The target is an ester cyclase from a Dehalococcoidia bacterium.

Target sequence: MDIREIAEKWMQADEIAFQYGDFHGLEEIESPDIIFHMLPAPDIVGFEAHKQYIVNGRKSITDLKQEMEYLTGDGNVCALSFKEQVTLNVDNPRNQISAGSPFHVNALFVLRCQNEKVVEIWMNHSFSTN

Starting nanobody, numbered sequentially along the chain: QVQLVESGGGLVQAGGSLRLSCAASGISLSEHNNGWYRQAPGKERELVAGILGRRTRTYYADSVKGRFTISRDNAKNTVYLQMNSLKPEDTAVYYCAAHEHEEEQKNYWGQGTQVTVSS

Backbone model:
Amino acid sequence: MDIREIAEKWMQADEIAFQYGDFHGLEEIESPDIIFHMLPAPDIVGFEAHKQYIVNGRKSITDLKQEMEYLTGDGNVCALSFKEQVTLNVDNPRNQISAGSPFHVNALFVLRCQNEKVVEIWMNHSFSTN
Amino acid sequence: QVQLVESGGGLVQAGGSLRLSCAASGISLSEHNNGWYRQAPGKERELVAGILGRRTRTYYADSVKGRFTISRDNAKNTVYLQMNSLKPEDTAVYYCAAHEHEEEQKNYWGQGTQVTVSS
């Protein structure tokens, strides 16, 4: 698989994990030792920790609409854009998010791949309310 | 009461086709993620095909891409799985599901329909 094919499989697997709670595709495409940098939050180290992060996020999400886009890639590195509309069942007052009110997430992801698996991810995101 | 009722399973020769139907009552399928799952004896249930929410974006497991097609008729509140070029490996109980994002335990499942593909 070239870098674009790996990224497209990863984007689909990530969406299925969030939308269906099905982790089979994500486990196949991620290294067991994947490192996920969620700046400024602490790193998530390992596939099992990444899976748990998604499991926990799904507990509060009541609606999720996702658009994901491959931006560019070369060699073993690619960049992706995520645009999401999210509704939660809990407040997040630090980000001025109210339960039941939709908000938007814009995220950029950089993926590093090795042996046709994702081994490292950098993510930065911003929230907006309308 | 929410009900999902699968139909259209049966015995078919390899290379044949079947169309599964899942009629829903008590919920609107267009407001949920819909999925077809299958479970062969001694194996875990696997997601085979999905329709994501109100969008028409679809998902297919690699093992069925190009052979299976998921579709939804919102007026009939019914989701379909068209299965072509069937293989003995496709033999399983097929389950229809509708997923609510709030709580995984509120996912709705049909009782399943058996598909058997003879060689």
């Amino acid at each position: 698989m070239d870098i674009r094919e790996i990224a497209e499989k990863w984007m689909q697997a990530d969406e299925i994990a969030f939308q269906y709670g099905d982790f089979h595709g994500l486990e196949e495409i991620e290294s067991p030792d994947i490192i996920f940098h969620m700046l400024p939050a602490p790193d998530i180290v390992g596939f099992e920790a990444h899976k748990q992060y998604i499991v926990n996020g799904r507990k509060s999400i009541t609606d999720l609409k996702q658009e994901m886009e491959y931006l560019t890639g070369d060699g073993n590195v690619c960049a992706l854009s995520f645009k999401e509309q999210v509704t939660l069942n809990v407040d997040n007052p630090r980000n001025q998010i109210s339960a039941g009110s939709p908000f938007h997430v814009n995220a950029l992801f950089v993926l590093r791949c090795q042996n046709e698996k994702v081994v490292e991810i950098w993510m930065n995101h911003s929230f907006s309310t309308n | 009461q929410v009900q999902l009722v699968e139909s259209g399973g049966g015995l078919v020769q390899a290379g044949g086709s079947l169309r599964l139907s899942c009629a829903a009552s008590g919920i609107s399928l267009s407001e949920h993620n819909n999925g077809w799952y299958r479970q062969a004896p001694g194996k875990e249930r696997e997601l085979v095909a999905g329709i994501l929410g109100r969008r028409t974006r679809t998902y297919y497991a690699d093992s069925v891409k190009g052979r299976f097609t998921i579709s939804r008729d919102n007026a009939k509140n019914t989701v379909y799985l068209q299965m072509n070029s069937l293989k003995p490996e496709d033999t399983a109980v097929y389950y229809c599901a509708a997923h609510e994002h709030e709580e995984e335990q509120k996912n709705y499942w049909g009782q399943g329909t058996q598909v058997t593909v003879s060689s």

All structures and binding effects described here are computed predictions, not measurements.

## Trial 1: N34W

The binder's N34, in CDR1, hydrogen-bonds through its backbone to the target's Y20. Would N34W give a firmer predicted hold? No, it is about as firm as before, and the starting design remains the parent, the best so far. W34 keeps the bond, probably because a backbone contact asks little of the side chain.

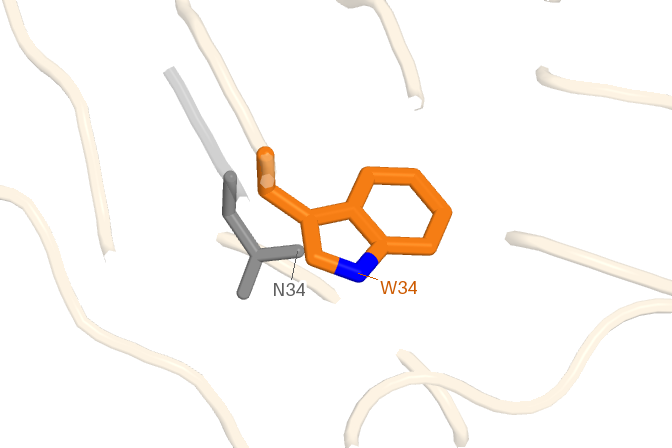
N34W, with no target residue near enough to draw; close-ups show the old side chain in gray, the new in orange and target residues in blue. Dashes in these pictures mark polar contacts in a single prediction; the text follows the consensus of the predictions, so the two can differ.

## Trial 2: H99I

The binder's H99, in CDR3, rests against the target's Y20. Does H99I raise predicted binding? It does, and this design becomes the parent. I99 still meets Y20, and a nonpolar side chain may suit that ring better than polar histidine. The binder's R55 also gains a salt bridge to target E15 and a hydrogen bond to the Q66 backbone.

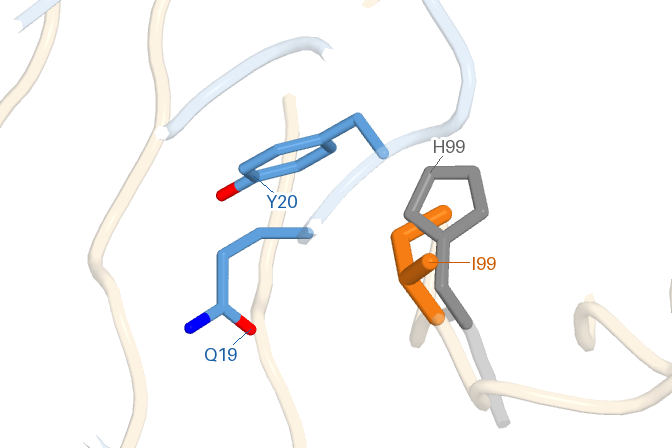
H99I beside target Q19 and Y20.

## Trial 3: I99G

The parent's I99 lies against target Y20. Which way does I99G shift predicted affinity? Sharply downward, with no reliable binding mode, so I99 stays. Glycine has no side chain to cover the ring and may also loosen the base of CDR3.

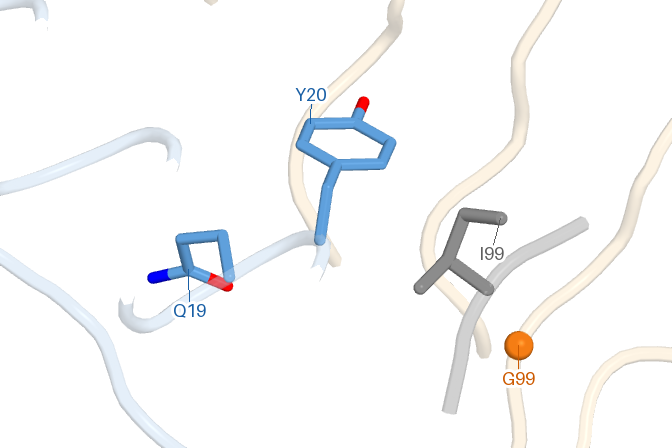
I99G beside target Q19 and Y20.

## Trial 4: N33R

In CDR1, the binder's N33 hydrogen-bonds to the backbone and side chain of target Q19 and nestles against Q19 and Y20. Would N33R make the modelled grip firmer? No, far weaker, and no dependable complex emerges. Arginine is probably too long to reproduce the close bonds of asparagine's amide.

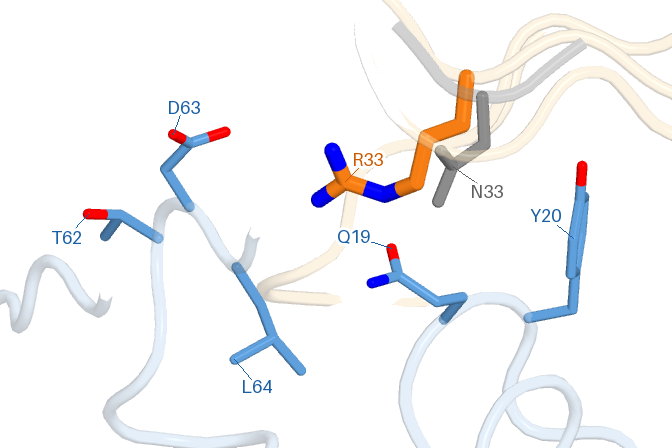
N33R with target Q19, Y20, T62, D63 and L64.

## Trial 5: Y59S

The binder's Y59, in CDR2, leans on Q12 and I16 in a target helix. Does Y59S raise predicted binding? It doesn't; it lowers it greatly, leaving the binder's placement uncertain. Serine keeps a hydroxyl but lacks the ring that likely covers the hydrophobic I16.

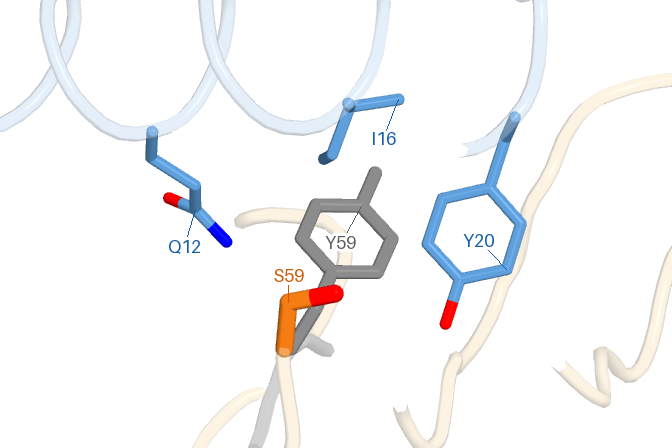
Y59S with target Q12, I16 and Y20.

## Trial 6: L52R

The binder's L52, in CDR2, sits against target E15, Q19 and Y20. In which direction does L52R move predicted affinity? Steeply downward.

R52 keeps those neighbors and adds a salt bridge to E15, while the binder's E100 gains a backbone hydrogen bond to target R58. However, the binder's R55 loses its own bridge to E15 and its contact with K65. The cost of partly burying a charge where leucine fitted may outweigh the new bonds.

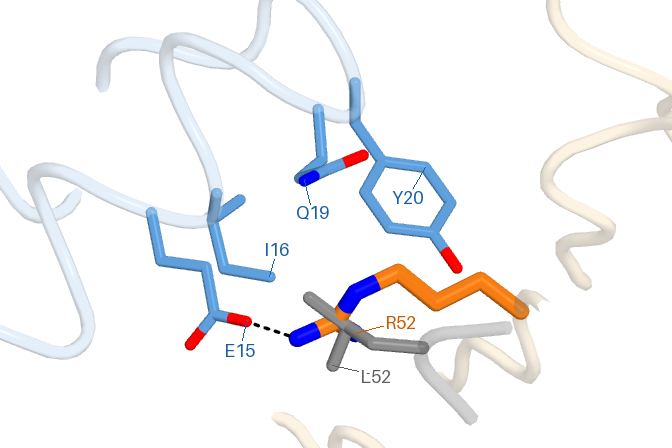
L52R among target E15, I16, Q19 and Y20.

## Trial 7: Y59D

The parent's Y59 covers target Q12 and I16. With Y59D, would the binder be expected to hold more firmly? No, much less firmly, and it finds no convincing position. Like serine, aspartate lacks the ring, and its charge is probably a poor match for I16.

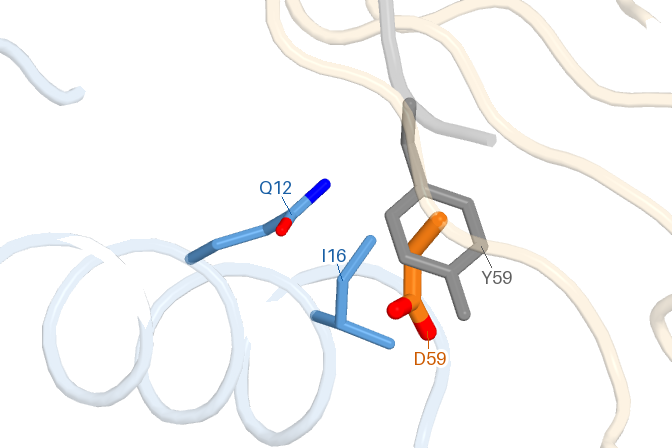
Y59D beside target Q12 and I16.

## Trial 8: Y59W

Again the binder's tyrosine starts against target Q12 and I16. Does Y59W raise predicted binding? It doesn't; binding is about flat, and the parent keeps Y59. W59 preserves both contacts, and the binder's H101 newly touches target D63. Taken with serine and aspartate, this suggests that a broad aromatic face matters more than tyrosine's hydroxyl.

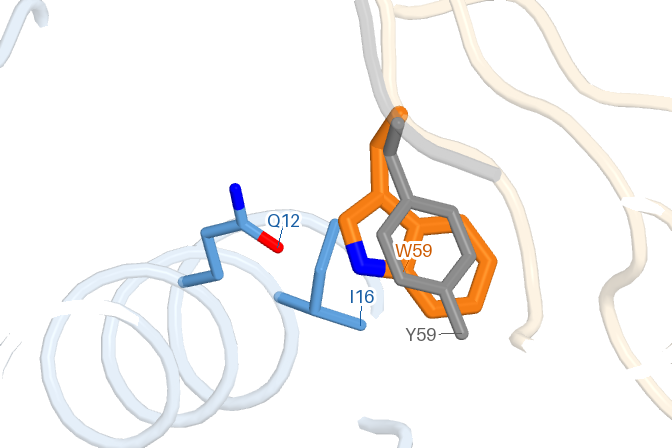
Y59W beside target Q12 and I16.

## Trial 9: R57L

The binder's R57, in CDR2, lies along target E15, forms a salt bridge with it and hydrogen-bonds to the Q66 backbone. Where does R57L send predicted affinity? Far downward, with no trustworthy arrangement of the two proteins. Leucine offers neither charge nor a hydrogen-bond donor, so it likely forfeits both polar links.

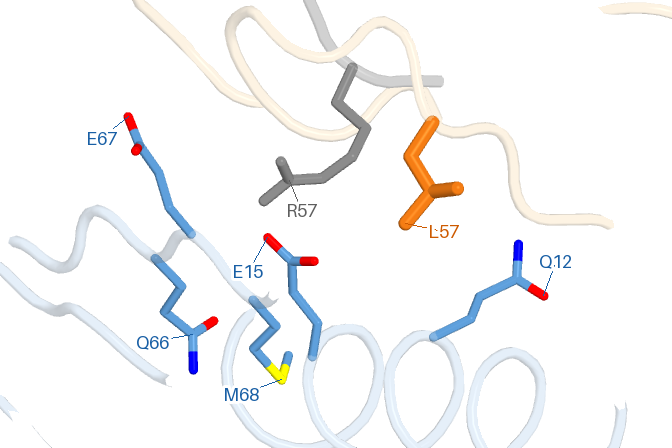
R57L with target Q12, E15, Q66, E67 and M68.

## Trial 10: N33Y

The parent's N33 bonds to target Q19 and touches Y20. Would N33Y tighten the predicted hold? No, the hold is far weaker, and the complex cannot be modelled with confidence. The bulky ring probably crowds the site and puts its hydroxyl too far out to replace the amide.

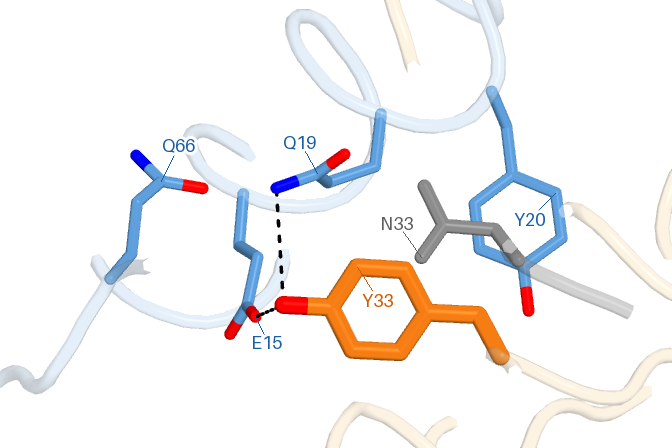
N33Y with target E15, Q19, Y20 and Q66.

## Trial 11: N33S

N33S puts a smaller polar residue in place of the binder's amide beside target Q19 and Y20. Does it raise predicted binding? It doesn't; binding falls a long way, and no clear docking remains. Since both larger and smaller replacements fare poorly, asparagine's particular reach and bonding pattern seem to be what Q19 needs.

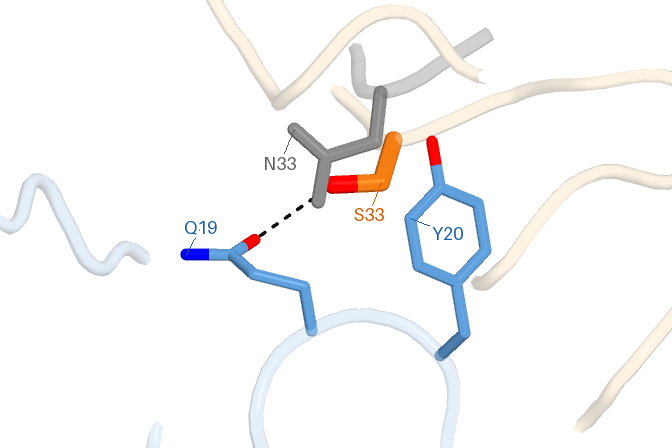
N33S beside target Q19 and Y20.

## Trial 12: R57F

The parent's R57 links target E15 and the Q66 backbone. Which way does R57F shift predicted affinity? Strongly downward, with the binding mode unresolved. Phenylalanine supplies bulk but, like leucine, no charge or donor, which suggests that arginine's polar tip is what counts.

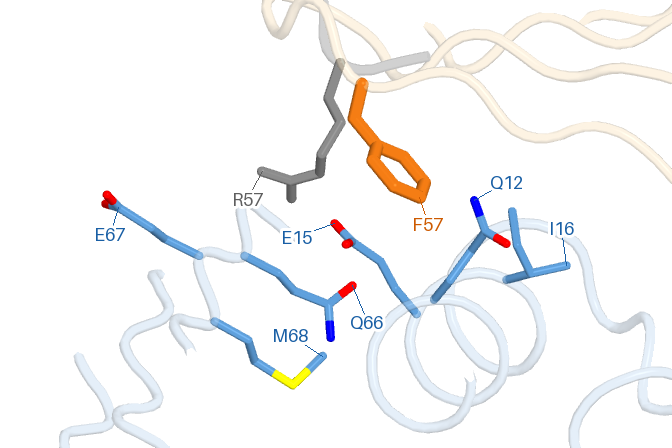
R57F with target Q12, E15, I16, Q66, E67 and M68.

## Trial 13: R54K

The binder's R54, in CDR2, sits near target K65, another positive charge. Would R54K give a firmer predicted hold? No, about the same, so the parent stands. K54 makes no consistent contact with the target, and the binder's R55 loses its E15 salt bridge and K65 contact. Position 54 and those R55 contacts apparently contribute little on balance.

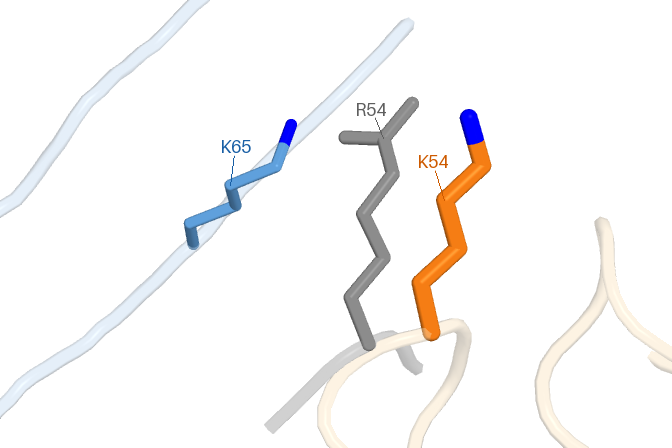
R54K near target K65.

## Trial 14: G35D

The binder's G35, in CDR1, only grazes target Y20. Does G35D raise predicted binding? It doesn't; it lowers it drastically, and no credible complex forms. So faint a contact does not explain the loss by itself. Glycine may leave room for Y20 that a charged side chain would invade, or aspartate may disturb the nanobody's fold.

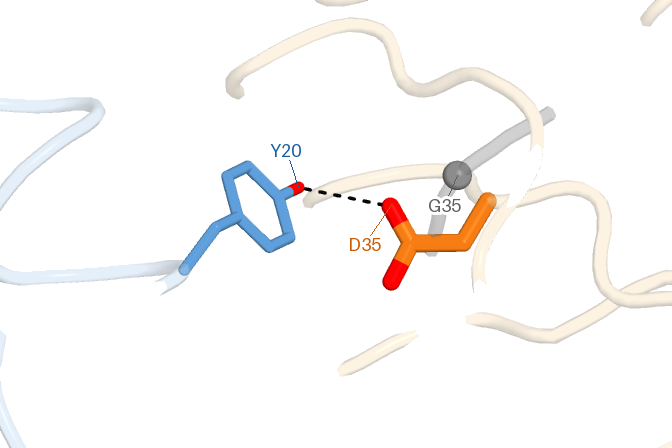
G35D near target Y20.

## Trial 15: L52G

The parent's L52 fills space beside target E15, Q19 and Y20. In which direction does L52G move predicted affinity? Sharply downward, and the binder cannot be placed reliably. Glycine probably leaves a gap. Together with the arginine result, this points to a need for uncharged bulk.

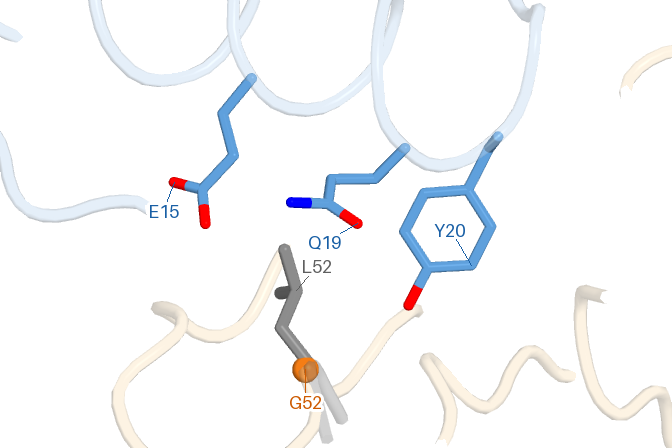
L52G with target E15, Q19 and Y20.

## Trial 16: H101I

The binder's H101, in CDR3, touches target Q19, I61, T62 and L64. Would H101I make the modelled grip firmer? Yes, and this design, which also carries H99I, becomes the parent.

I101 keeps those contacts, reaches target F18 and hydrogen-bonds through its backbone to R58. The binder's E103 now also lies against R58, adding a salt bridge and a backbone-to-backbone hydrogen bond, although R55 loses its bridge to E15. Isoleucine likely suits the hydrophobic patch of F18, I61 and L64 better than histidine does, and may settle the loop against the target.

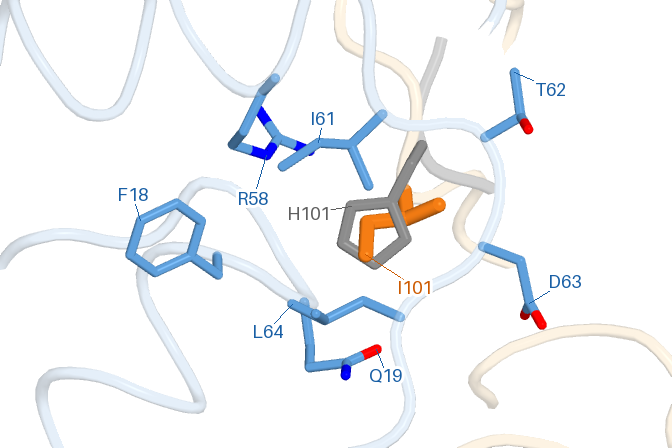
H101I among target F18, Q19, R58, I61, T62, D63 and L64.

## Trial 17: R54A

In the new parent, R54 still sits near the like charge of target K65. Does R54A raise predicted binding? It doesn't; binding is essentially flat, and R54 stays. A54 has no lasting contact with the target. Removing the charge helps no more than swapping it for lysine, so any repulsion is probably mild.

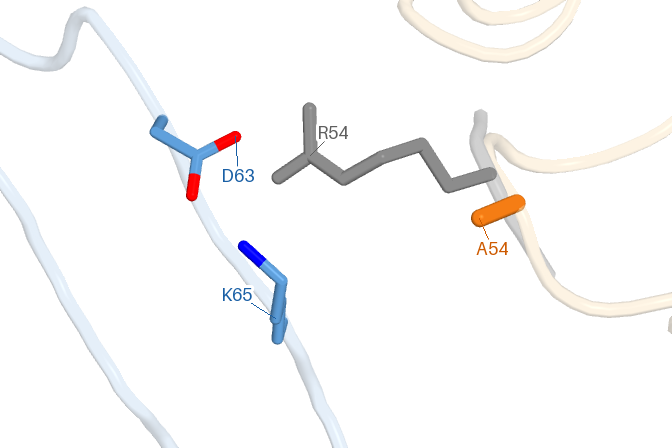
R54A near target D63 and K65.

## What this target wants

The best design carries H99I/H101I. Its predicted binding is far better than the starting design's, though the modelled interface is only moderately certain.

Final sequence: QVQLVESGGGLVQAGGSLRLSCAASGISLSEHNNGWYRQAPGKERELVAGILGRRTRTYYADSVKGRFTISRDNAKNTVYLQMNSLKPEDTAVYYCAAIEIEEEQKNYWGQGTQVTVSS

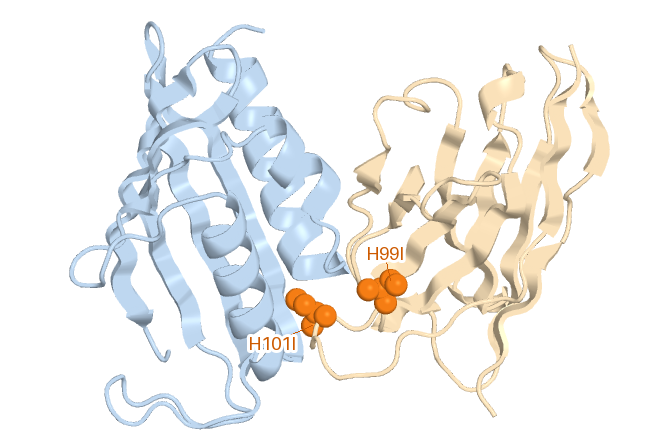
The final complex, with the target pale blue, the binder pale orange and the side chains changed from the start as orange spheres.

The predictions favor a binder that closely surrounds target Q19 and Y20, with asparagine at binder position 33 for hydrogen bonds and leucine at 52 and isoleucine at 99 for nonpolar contact. They also favor isoleucine at 101 against target F18, I61 and L64, arginine at 57 for E15 and the Q66 backbone, and tyrosine or tryptophan at 59 over Q12 and I16. The salt bridges from binder D62 to target K9 and from binder E103 to target R58 appear in the final model, but no edit tests them directly.

Binder positions 34 and 54 tolerate the replacements tried, without predicted gain. The predictions disfavor glycine at 52 or 99, arginine at 52, aspartate at 35, small polar residues at 59, hydrophobic residues at 57 and every replacement tried for N33.